Designing an antibody Fv against FAM72

This site on the protein FAM72 posed a mixed chemical problem. Hydrophobic side chains on its loops offered surface to bury, but they shared the site with lysine and arginine, whose charges are costly to remove from water without a partner. Every structure here was predicted and every outcome inferred from those predictions, with nothing measured.

The target sequence: MRPHFRSKVVCILNCLHCSSQVCKRGMKAILLADTNIELFSTDAPPFGVQLVYDDYLTRNCQCRIRDVACLGCGNVIGYHVTQPCGPCMDACNNGHFWMFHVTEVNSHERPSGQGKLLLLKS

The starting Fv: VH: EVKLVESGPELKKPGETVKISCKASGFDITKHIMNWVKQAPGKGLKWMGWISAVLSATTYADDFKGRFAFSLETSASTAYLQINNLKNEDTATYFCARYNITDNLLDYWGQGTTLTVSS VL: DIVMTQAPATLSVTPGDRVSLSCRASQSIDDLVYWYQQKSHESPRLLLKYASESLSGIPSRFSGSGSGSDFTLTINSVEPEDVGMYYCQNDWSQQLTFGGGTKLEIK

Modelled complex:
């Protein structure tokens, strides 16, 4: 259950429900298992979120995931891949295991102090 | 006006327990993350961890797992730091600080509570 | 966990000097660095966020630079009231860790 980056622009993500900033380095991506699904991904556990409930298997592959909730309001806004399956690791190894549903967050592009957009380094 | 007011100085002996309070006013303590920071005499700042009322979530830095417990009394707008089985190395000033998850920074700090642990 | 290493441990300067304080992270952390000033017997005060972003009420002589793993706080012209400790801090993940600090003192 690994995303493919749609853009290398780094975004700030805010919880749609309470406006708390839940991620400072969100990357827009699509789900490789279902390219109709867009999401944001990041590579380190964001400050302002908490893993909740037990992990479970995804519907699209054999990855195990846990729900991610906003620490501002408690709503589930994404998931964390706790154990990627072999095919997902082979297909895309970008190191991003934290996902946010596009319907649960607002995004805006993160500029550098030079007025340029902050980009993910390859 | 946002304020964090900590309890007064503590003088303790090894093996005892202390509970330091941090009373918040001017904001809803349940909508922010409360952090604790230790500063031993003549030393730097050491982050101890945080507590949030949302999801009853806590995190402790590795050096503070075990004898240290954070709690909240939301009806009193107060965060607590409890240190069990006190040791001489617990002698320090303990700050509470608010992490503002909208602005992503430690924006308000308590005045610090001085704890002295000696035989 | 990310380790923040500050250098030098102590800077002895003359008012008016331009000084630079170093902070190095044990891994790349973009610009997710914050700088604090702590005067004697006071609580820390935030000077800069996101490595270089100025805050309201902070004198313009304080500036920051860096990205990735190497960060610098610059005081363009040191004033006597700038004496104190300076700490860098990161929030890359759910761990908020501080550097060891740099003491700024007047000769």
């Amino acid at each position: 259950m690994r995303p493919h980056f749609r853009s290398k622009v780094v975004c700030i993500l805010n919880c749609l429900h309470c406006s708390s900033q839940v991620c400072k380095r969100g990357m827009k991506a699509i789900l490789l298992a279902d390219t109709n699904i867009e999401l944001f991904s990041t590579d380190a556990p964001p400050f302002g979120v908490q893993l909740v409930y037990d992990d479970y298997l995804t519907r699209n592959c054999q990855c195990r995931i846990r729900d991610v909730a906003c620490l501002g309001c408690g709503n589930v806004i994404g998931y964390h891949v706790t154990q990627p399956c072999g095919p997902c690791m082979d297909a895309c190894n970008n190191g991003h295991f934290w996902m946010f549903h596009v319907t649960e967050v607002n995004s805006h592009e993160r500029p550098s102090g030079q007025g340029k957009l902050l980009l993910l380094k390859s | 006006e946002v304020k964090l007011v900590e309890s007064g100085p503590e003088l303790k002996k090894p093996g005892e327990t202390v509970k330091i309070s941090c009373k918040a006013s001017g904001f809803d303590i349940t909508k922010h993350i409360m952090n604790w920071v230790k500063q031993a005499p003549g030393k730097g700042l050491k982050w101890m961890g945080w507590i949030s009322a949302v999801l009853s979530a806590t995190t402790y830095a590795d050096d503070f797992k075990g004898r240290f417990a954070f709690s909240l009394e939301t009806s009193a707008s107060t965060a607590y730091l409890q240190i069990n089985n006190l040791k001489n190395e617990d002698t320090a000033t303990y700050f509470c600080a608010r992490y503002n998850i909208t602005d992503n920074l430690l924006d308000y700090w308590g005045q610090g509570t001085t704890l002295t642990v000696s035989s | 966990d990310i380790v923040m290493t500050q250098a030098p441990a102590t800077l002895s300067v003359t008012p008016g000097d331009r000084v630079s304080l170093s902070c190095r992270a044990s891994q790349s952390i973009d610009d997710l660095v914050y700088w604090y000033q702590q005067k004697s017997h006071e609580s820390p005060r935030l000077l800069l966020k996101y490595a270089s972003e100025s805050l309201s009420g902070i004198p313009s002589r304080f500036s920051g630079s860096g990205s990735g793993s190497d960060f610098t706080l610059t005081i363009n012209s040191v004033e006597p009231e700038d004496v104190g400790m300076y700490y860098c801090q990161n929030d890359w993940s759910q761990q908020l860790t501080f550097g060891g600090g740099t003491k700024l003192e007047i000769k």

Residues are numbered sequentially along each chain, not by an antibody scheme. At the outset, VH covered target Phe47 and Leu71, while VL aspartates paired with target Lys24, Arg25 and Arg110. Each design was made from, and compared with, the best one so far, called the reference.

Consider VL L32V. Relative to the starting reference, predicted affinity was lowered. Leu32 had rested against target Lys24, and with valine no reliable binding pose emerged. The shorter side chain may have failed to reach the hydrocarbon stem of the lysine. Leucine stayed.

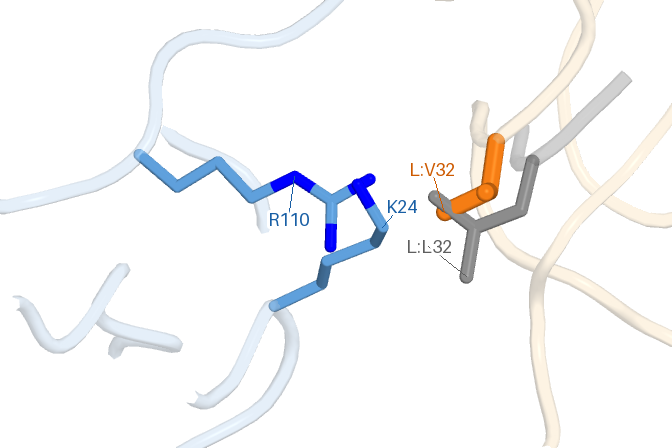
VL L32V beside target Lys24 and Arg110, with the old side chain gray, the new one orange and target residues blue. Here and below, any dashes link polar atoms that lie close in one sampled model; a bond that most other predictions lack is treated as absent in the text.

The modelled interface after VH T102V was plausibly as stable as before. Threonine and valine, which are similar in shape, both only grazed target Gln21, so the hydroxyl seemed to matter little. Elsewhere VH Tyr99 gained a hydrogen bond to target Lys24 and VL Gln94 met target Pro46, without evident benefit. The swap was not kept.

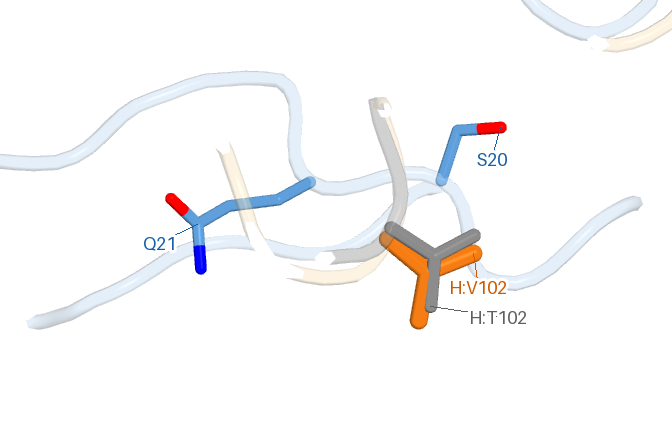
VH T102V near target Ser20 and Gln21.

VH W50Y was predicted to bind better than the reference. Tyrosine lay against target Phe47 and Leu71, just as tryptophan had. VL Gln94 gained packing with target Pro46, while VL Trp92 lost touch with target Ala44. The smaller ring may have fitted the hydrophobic patch more comfortably, although the contacts gave no clear reason. This design became the reference.

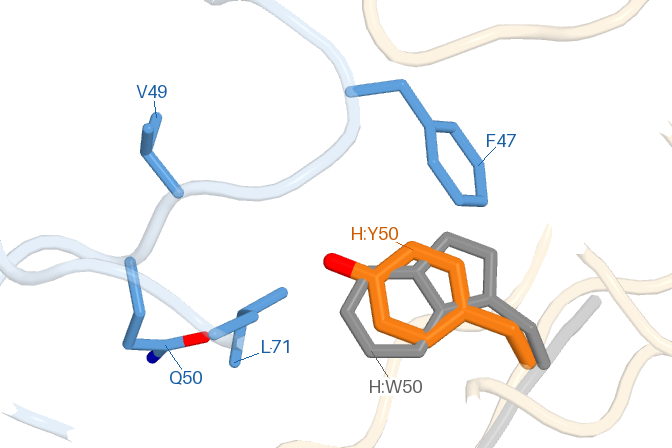
VH W50Y with target Phe47, Val49, Gln50 and Leu71.

VL S93M + Q94W made the computed interaction far weaker. Ser93 had merely brushed the target, but Gln94 had nestled against target Pro45 and Pro46 and hydrogen-bonded to the backbone of both and of target Val49. The variant could not be placed with confidence. Added bulk and the lost amide were both possible causes, and neither swap could be blamed alone. Both were dropped.

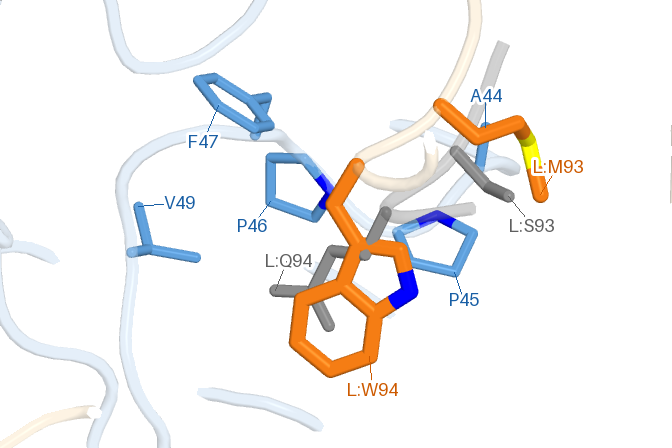
VL S93M + Q94W with target Ala44, Pro45, Pro46, Phe47 and Val49.

Predicted binding by the VL W92D variant trailed that of the reference. Tryptophan had lain against target Arg25, whereas aspartate, in a different pose of the Fv, only skimmed target Pro111. An acid might seem a natural partner for arginine, but a broad aromatic face apparently served better here. Tryptophan remained.

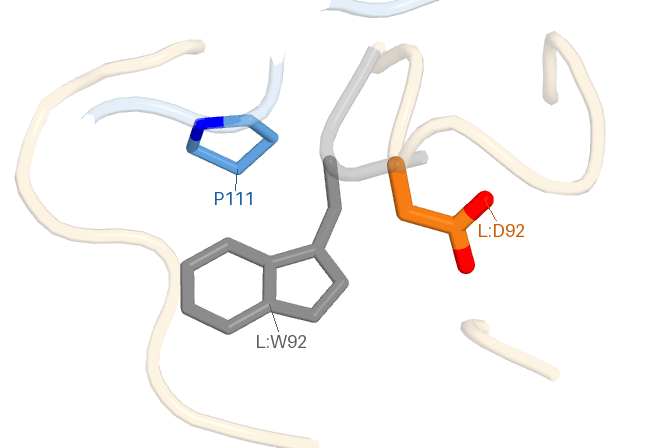
VL W92D near target Pro111, with the old binder laid onto the new pose.

With VL L32I, expected affinity was neither raised nor lowered appreciably. Leucine in the reference touched target Lys24 and Arg25, and isoleucine reached both too. Since isoleucine branches like valine but is as large as leucine, size appeared to matter more than branching. The reference was unchanged.

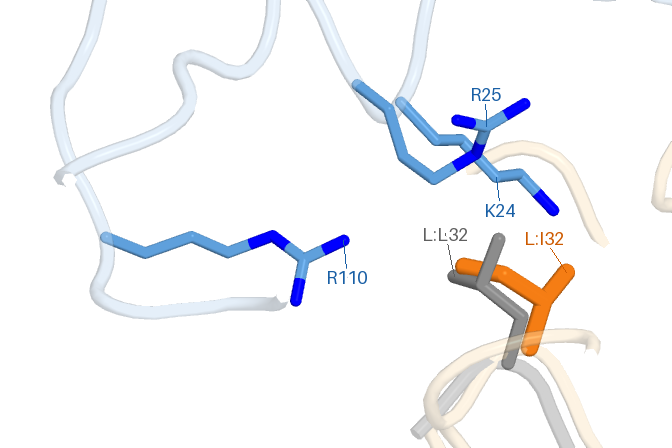
VL L32I with target Lys24, Arg25 and Arg110.

After VL D31N, the modelled interface was plausibly more stable. Aspartate had formed a salt bridge with target Arg110, and the neutral amide instead hydrogen-bonded to target Arg110 and Ser112. New packing joined VL Asp30 to target Arg25, VL Trp92 to target Asp43, and VH Ala57 to target Gln50, although VL Leu32 and Gln94 lost some contacts. With Asp30 next door, a second negative charge may not have repaid the cost of shedding its water. The swap joined VH W50Y in the reference.

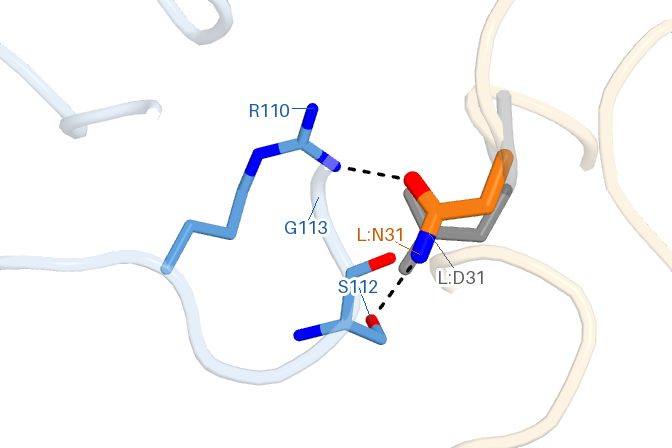
VL D31N with target Arg110, Ser112 and Gly113.

By prediction, VH I101T probably bound worse than this reference. The main-chain hydrogen bond with target Gln21 survived, but the smaller, more polar threonine gave up isoleucine's packing against target Ser20. VH Ala57 also left target Gln50, while VL Leu32 regained target Arg25. The nonpolar bulk seemed to add something beyond the backbone bond, and isoleucine was retained.

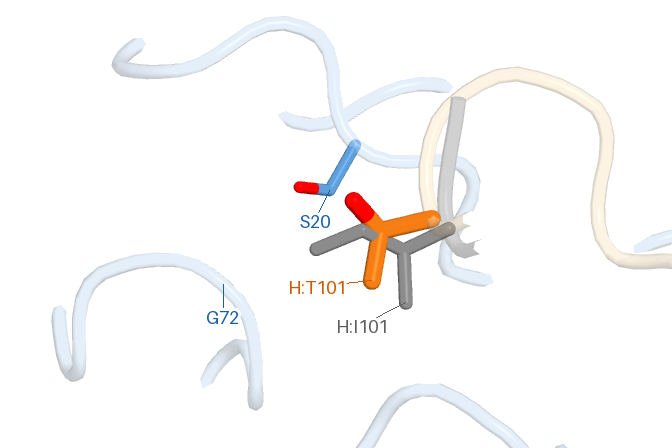
VH I101T near target Ser20 and Gly72.

VH Y50L + VL D91G made the predicted interaction much weaker. VH Tyr50 had covered target Phe47 and Leu71, and VL Asp91 had formed a salt bridge with target Lys24. No dependable pose was found for the variant. Because an aromatic ring and a charge pair vanished together, their costs could not be separated. Neither swap was carried forward.

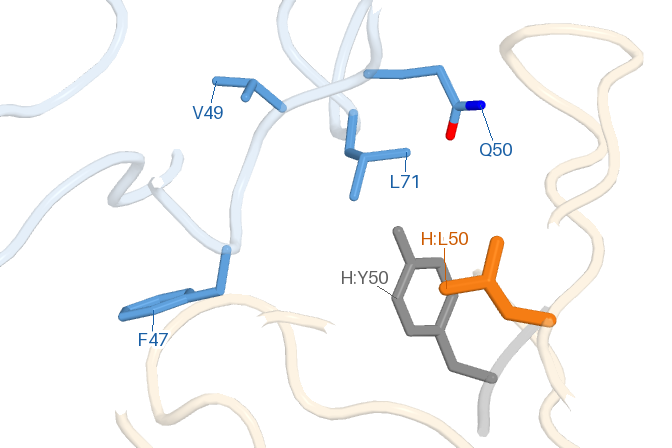
VH Y50L, one swap of the pair, with target Phe47, Val49, Gln50 and Leu71.

Computed binding by the VH L55T + VL Y50K variant fell far behind that of the reference. VH Leu55 had sat against target Gln50, Val52 and Gly74, while VL Tyr50 had hydrogen-bonded to target Gln21 and leaned on target Lys24. The new complex was too uncertain to interpret. Threonine offered less nonpolar surface, and lysine may have been repelled by the basic patch, so either could have contributed. The pair was discarded.

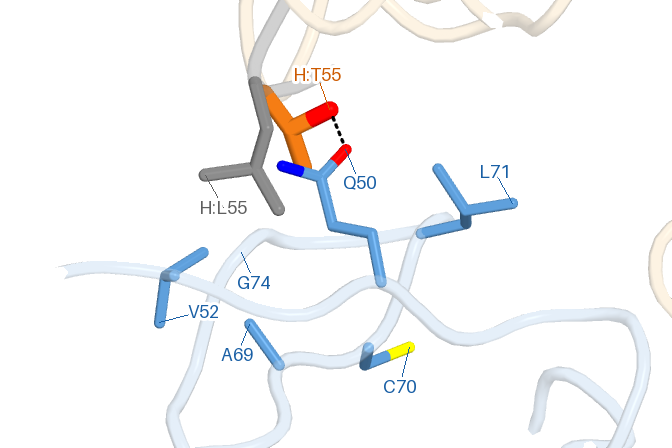
VH L55T, one swap of the pair, with target Gln50, Val52, Leu71 and Gly74.

Consider VL D30G. Predicted affinity was sharply lowered. In the reference, Asp30 had packed against target Arg25 and formed salt bridges with both it and target Arg110. With glycine, the Fv had no convincing placement. Losing the charge that linked the arginines was a likely cause, perhaps compounded by a more flexible loop. Aspartate stayed.

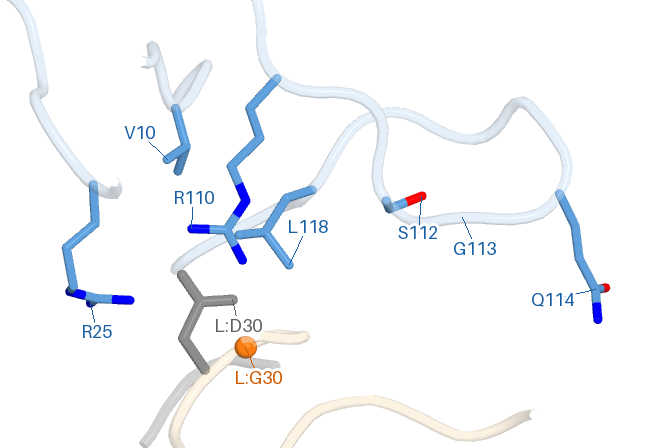
VL D30G with target Arg25, Arg110 and surrounding residues.

The interface modelled after VL Y34E was plausibly about as stable as that of the reference. Tyrosine had hydrogen-bonded to target Lys24, which glutamate scarcely reached. That bond therefore looked dispensable, or else a loose attraction between the charges made up for it. The swap was not adopted.

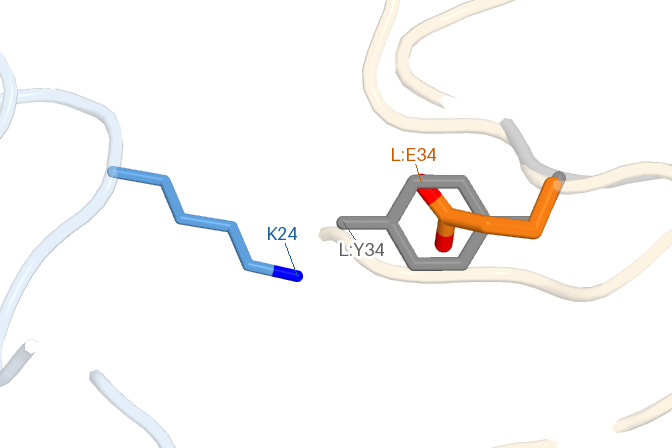
VL Y34E beside target Lys24.

VL D30S was predicted to bind far worse than the reference. Serine made a hydrogen bond to target Arg110, but the salt bridges to target Arg25 and Arg110 were gone, and VL Trp92 lost its packing against target Asp43 and Ala44. Read alongside glycine, this suggested that the position needed a negative charge, for which a small polar group was no substitute. The reference stood.

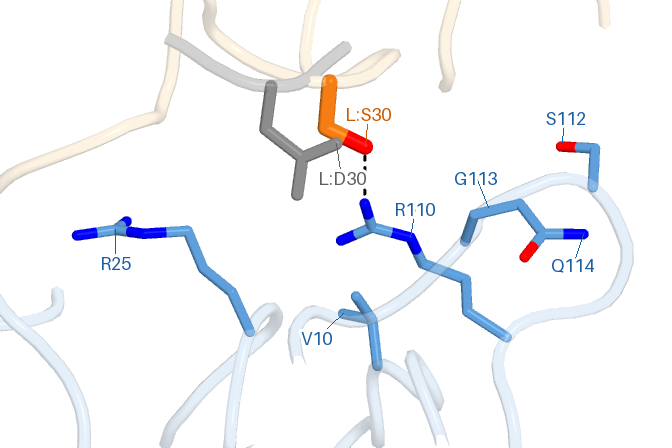
VL D30S with target Arg25, Arg110 and surrounding residues.

VH D107S + VL Q94N made the computed interaction stronger. Neither residue at VH position 107 held a steady contact with the target. VL Gln94 had touched target Pro45, Pro46 and Trp98 and hydrogen-bonded to the Pro46 backbone. Asparagine instead settled against target Pro45 and Phe47, with a main-chain hydrogen bond to Pro45. VH Asn104 also gained a hydrogen bond to target Gln21 and lost a backbone one to target Lys24. The shorter amide may have suited this loop, but an indirect effect of the VH swap could not be excluded. Both were kept.

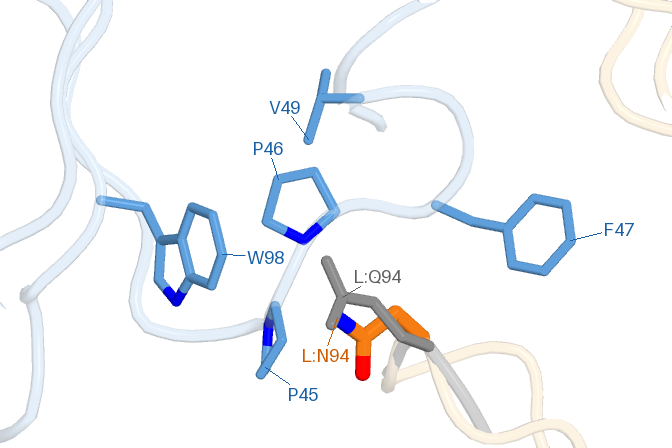
VL Q94N, one swap of the pair, with target Pro45, Pro46, Phe47, Val49 and Trp98.

The best design overall carried VH W50Y + D107S and VL D31N + Q94N. It was predicted to bind far better than the starting Fv, with moderate confidence in its modelled interface.

Its sequence: VH: EVKLVESGPELKKPGETVKISCKASGFDITKHIMNWVKQAPGKGLKWMGYISAVLSATTYADDFKGRFAFSLETSASTAYLQINNLKNEDTATYFCARYNITDNLLSYWGQGTTLTVSS VL: DIVMTQAPATLSVTPGDRVSLSCRASQSIDNLVYWYQQKSHESPRLLLKYASESLSGIPSRFSGSGSGSDFTLTINSVEPEDVGMYYCQNDWSNQLTFGGGTKLEIK

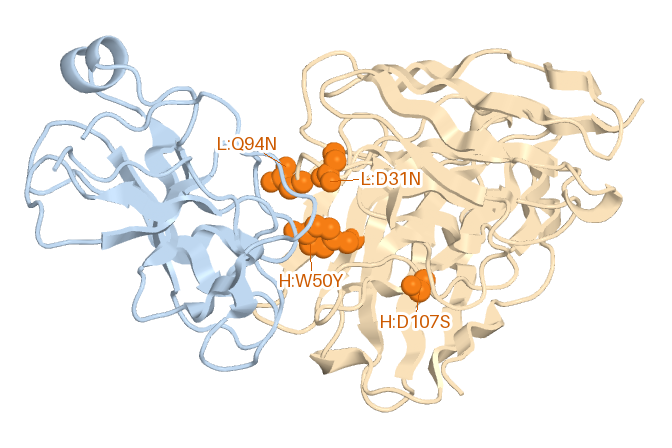
The whole final complex, with the target pale blue, the Fv pale orange and the side chains that differ from the start as orange spheres.

On the hydrophobic side of the site, the predictions favored tyrosine over tryptophan at VH position 50, against target Phe47 and Leu71, and isoleucine over threonine at VH position 101. On the basic side, they most clearly favored an acid at VL position 30 between target Arg25 and Arg110, with a neutral amide at VL 31, a leucine-sized side chain at VL 32 and an aromatic face at VL 92. Support for VH Leu55 and Ser107 and for VL Tyr50, Asp91 and Asn94 was less direct, coming only from paired swaps. The predictions argued against neutralizing VL Asp30, trimming nonpolar packing residues to valine or threonine, and crowding the target's proline loop with bulky side chains. Nor did they reward extra acids near the basic patch, where the placement of a negative charge appeared to matter more than the total.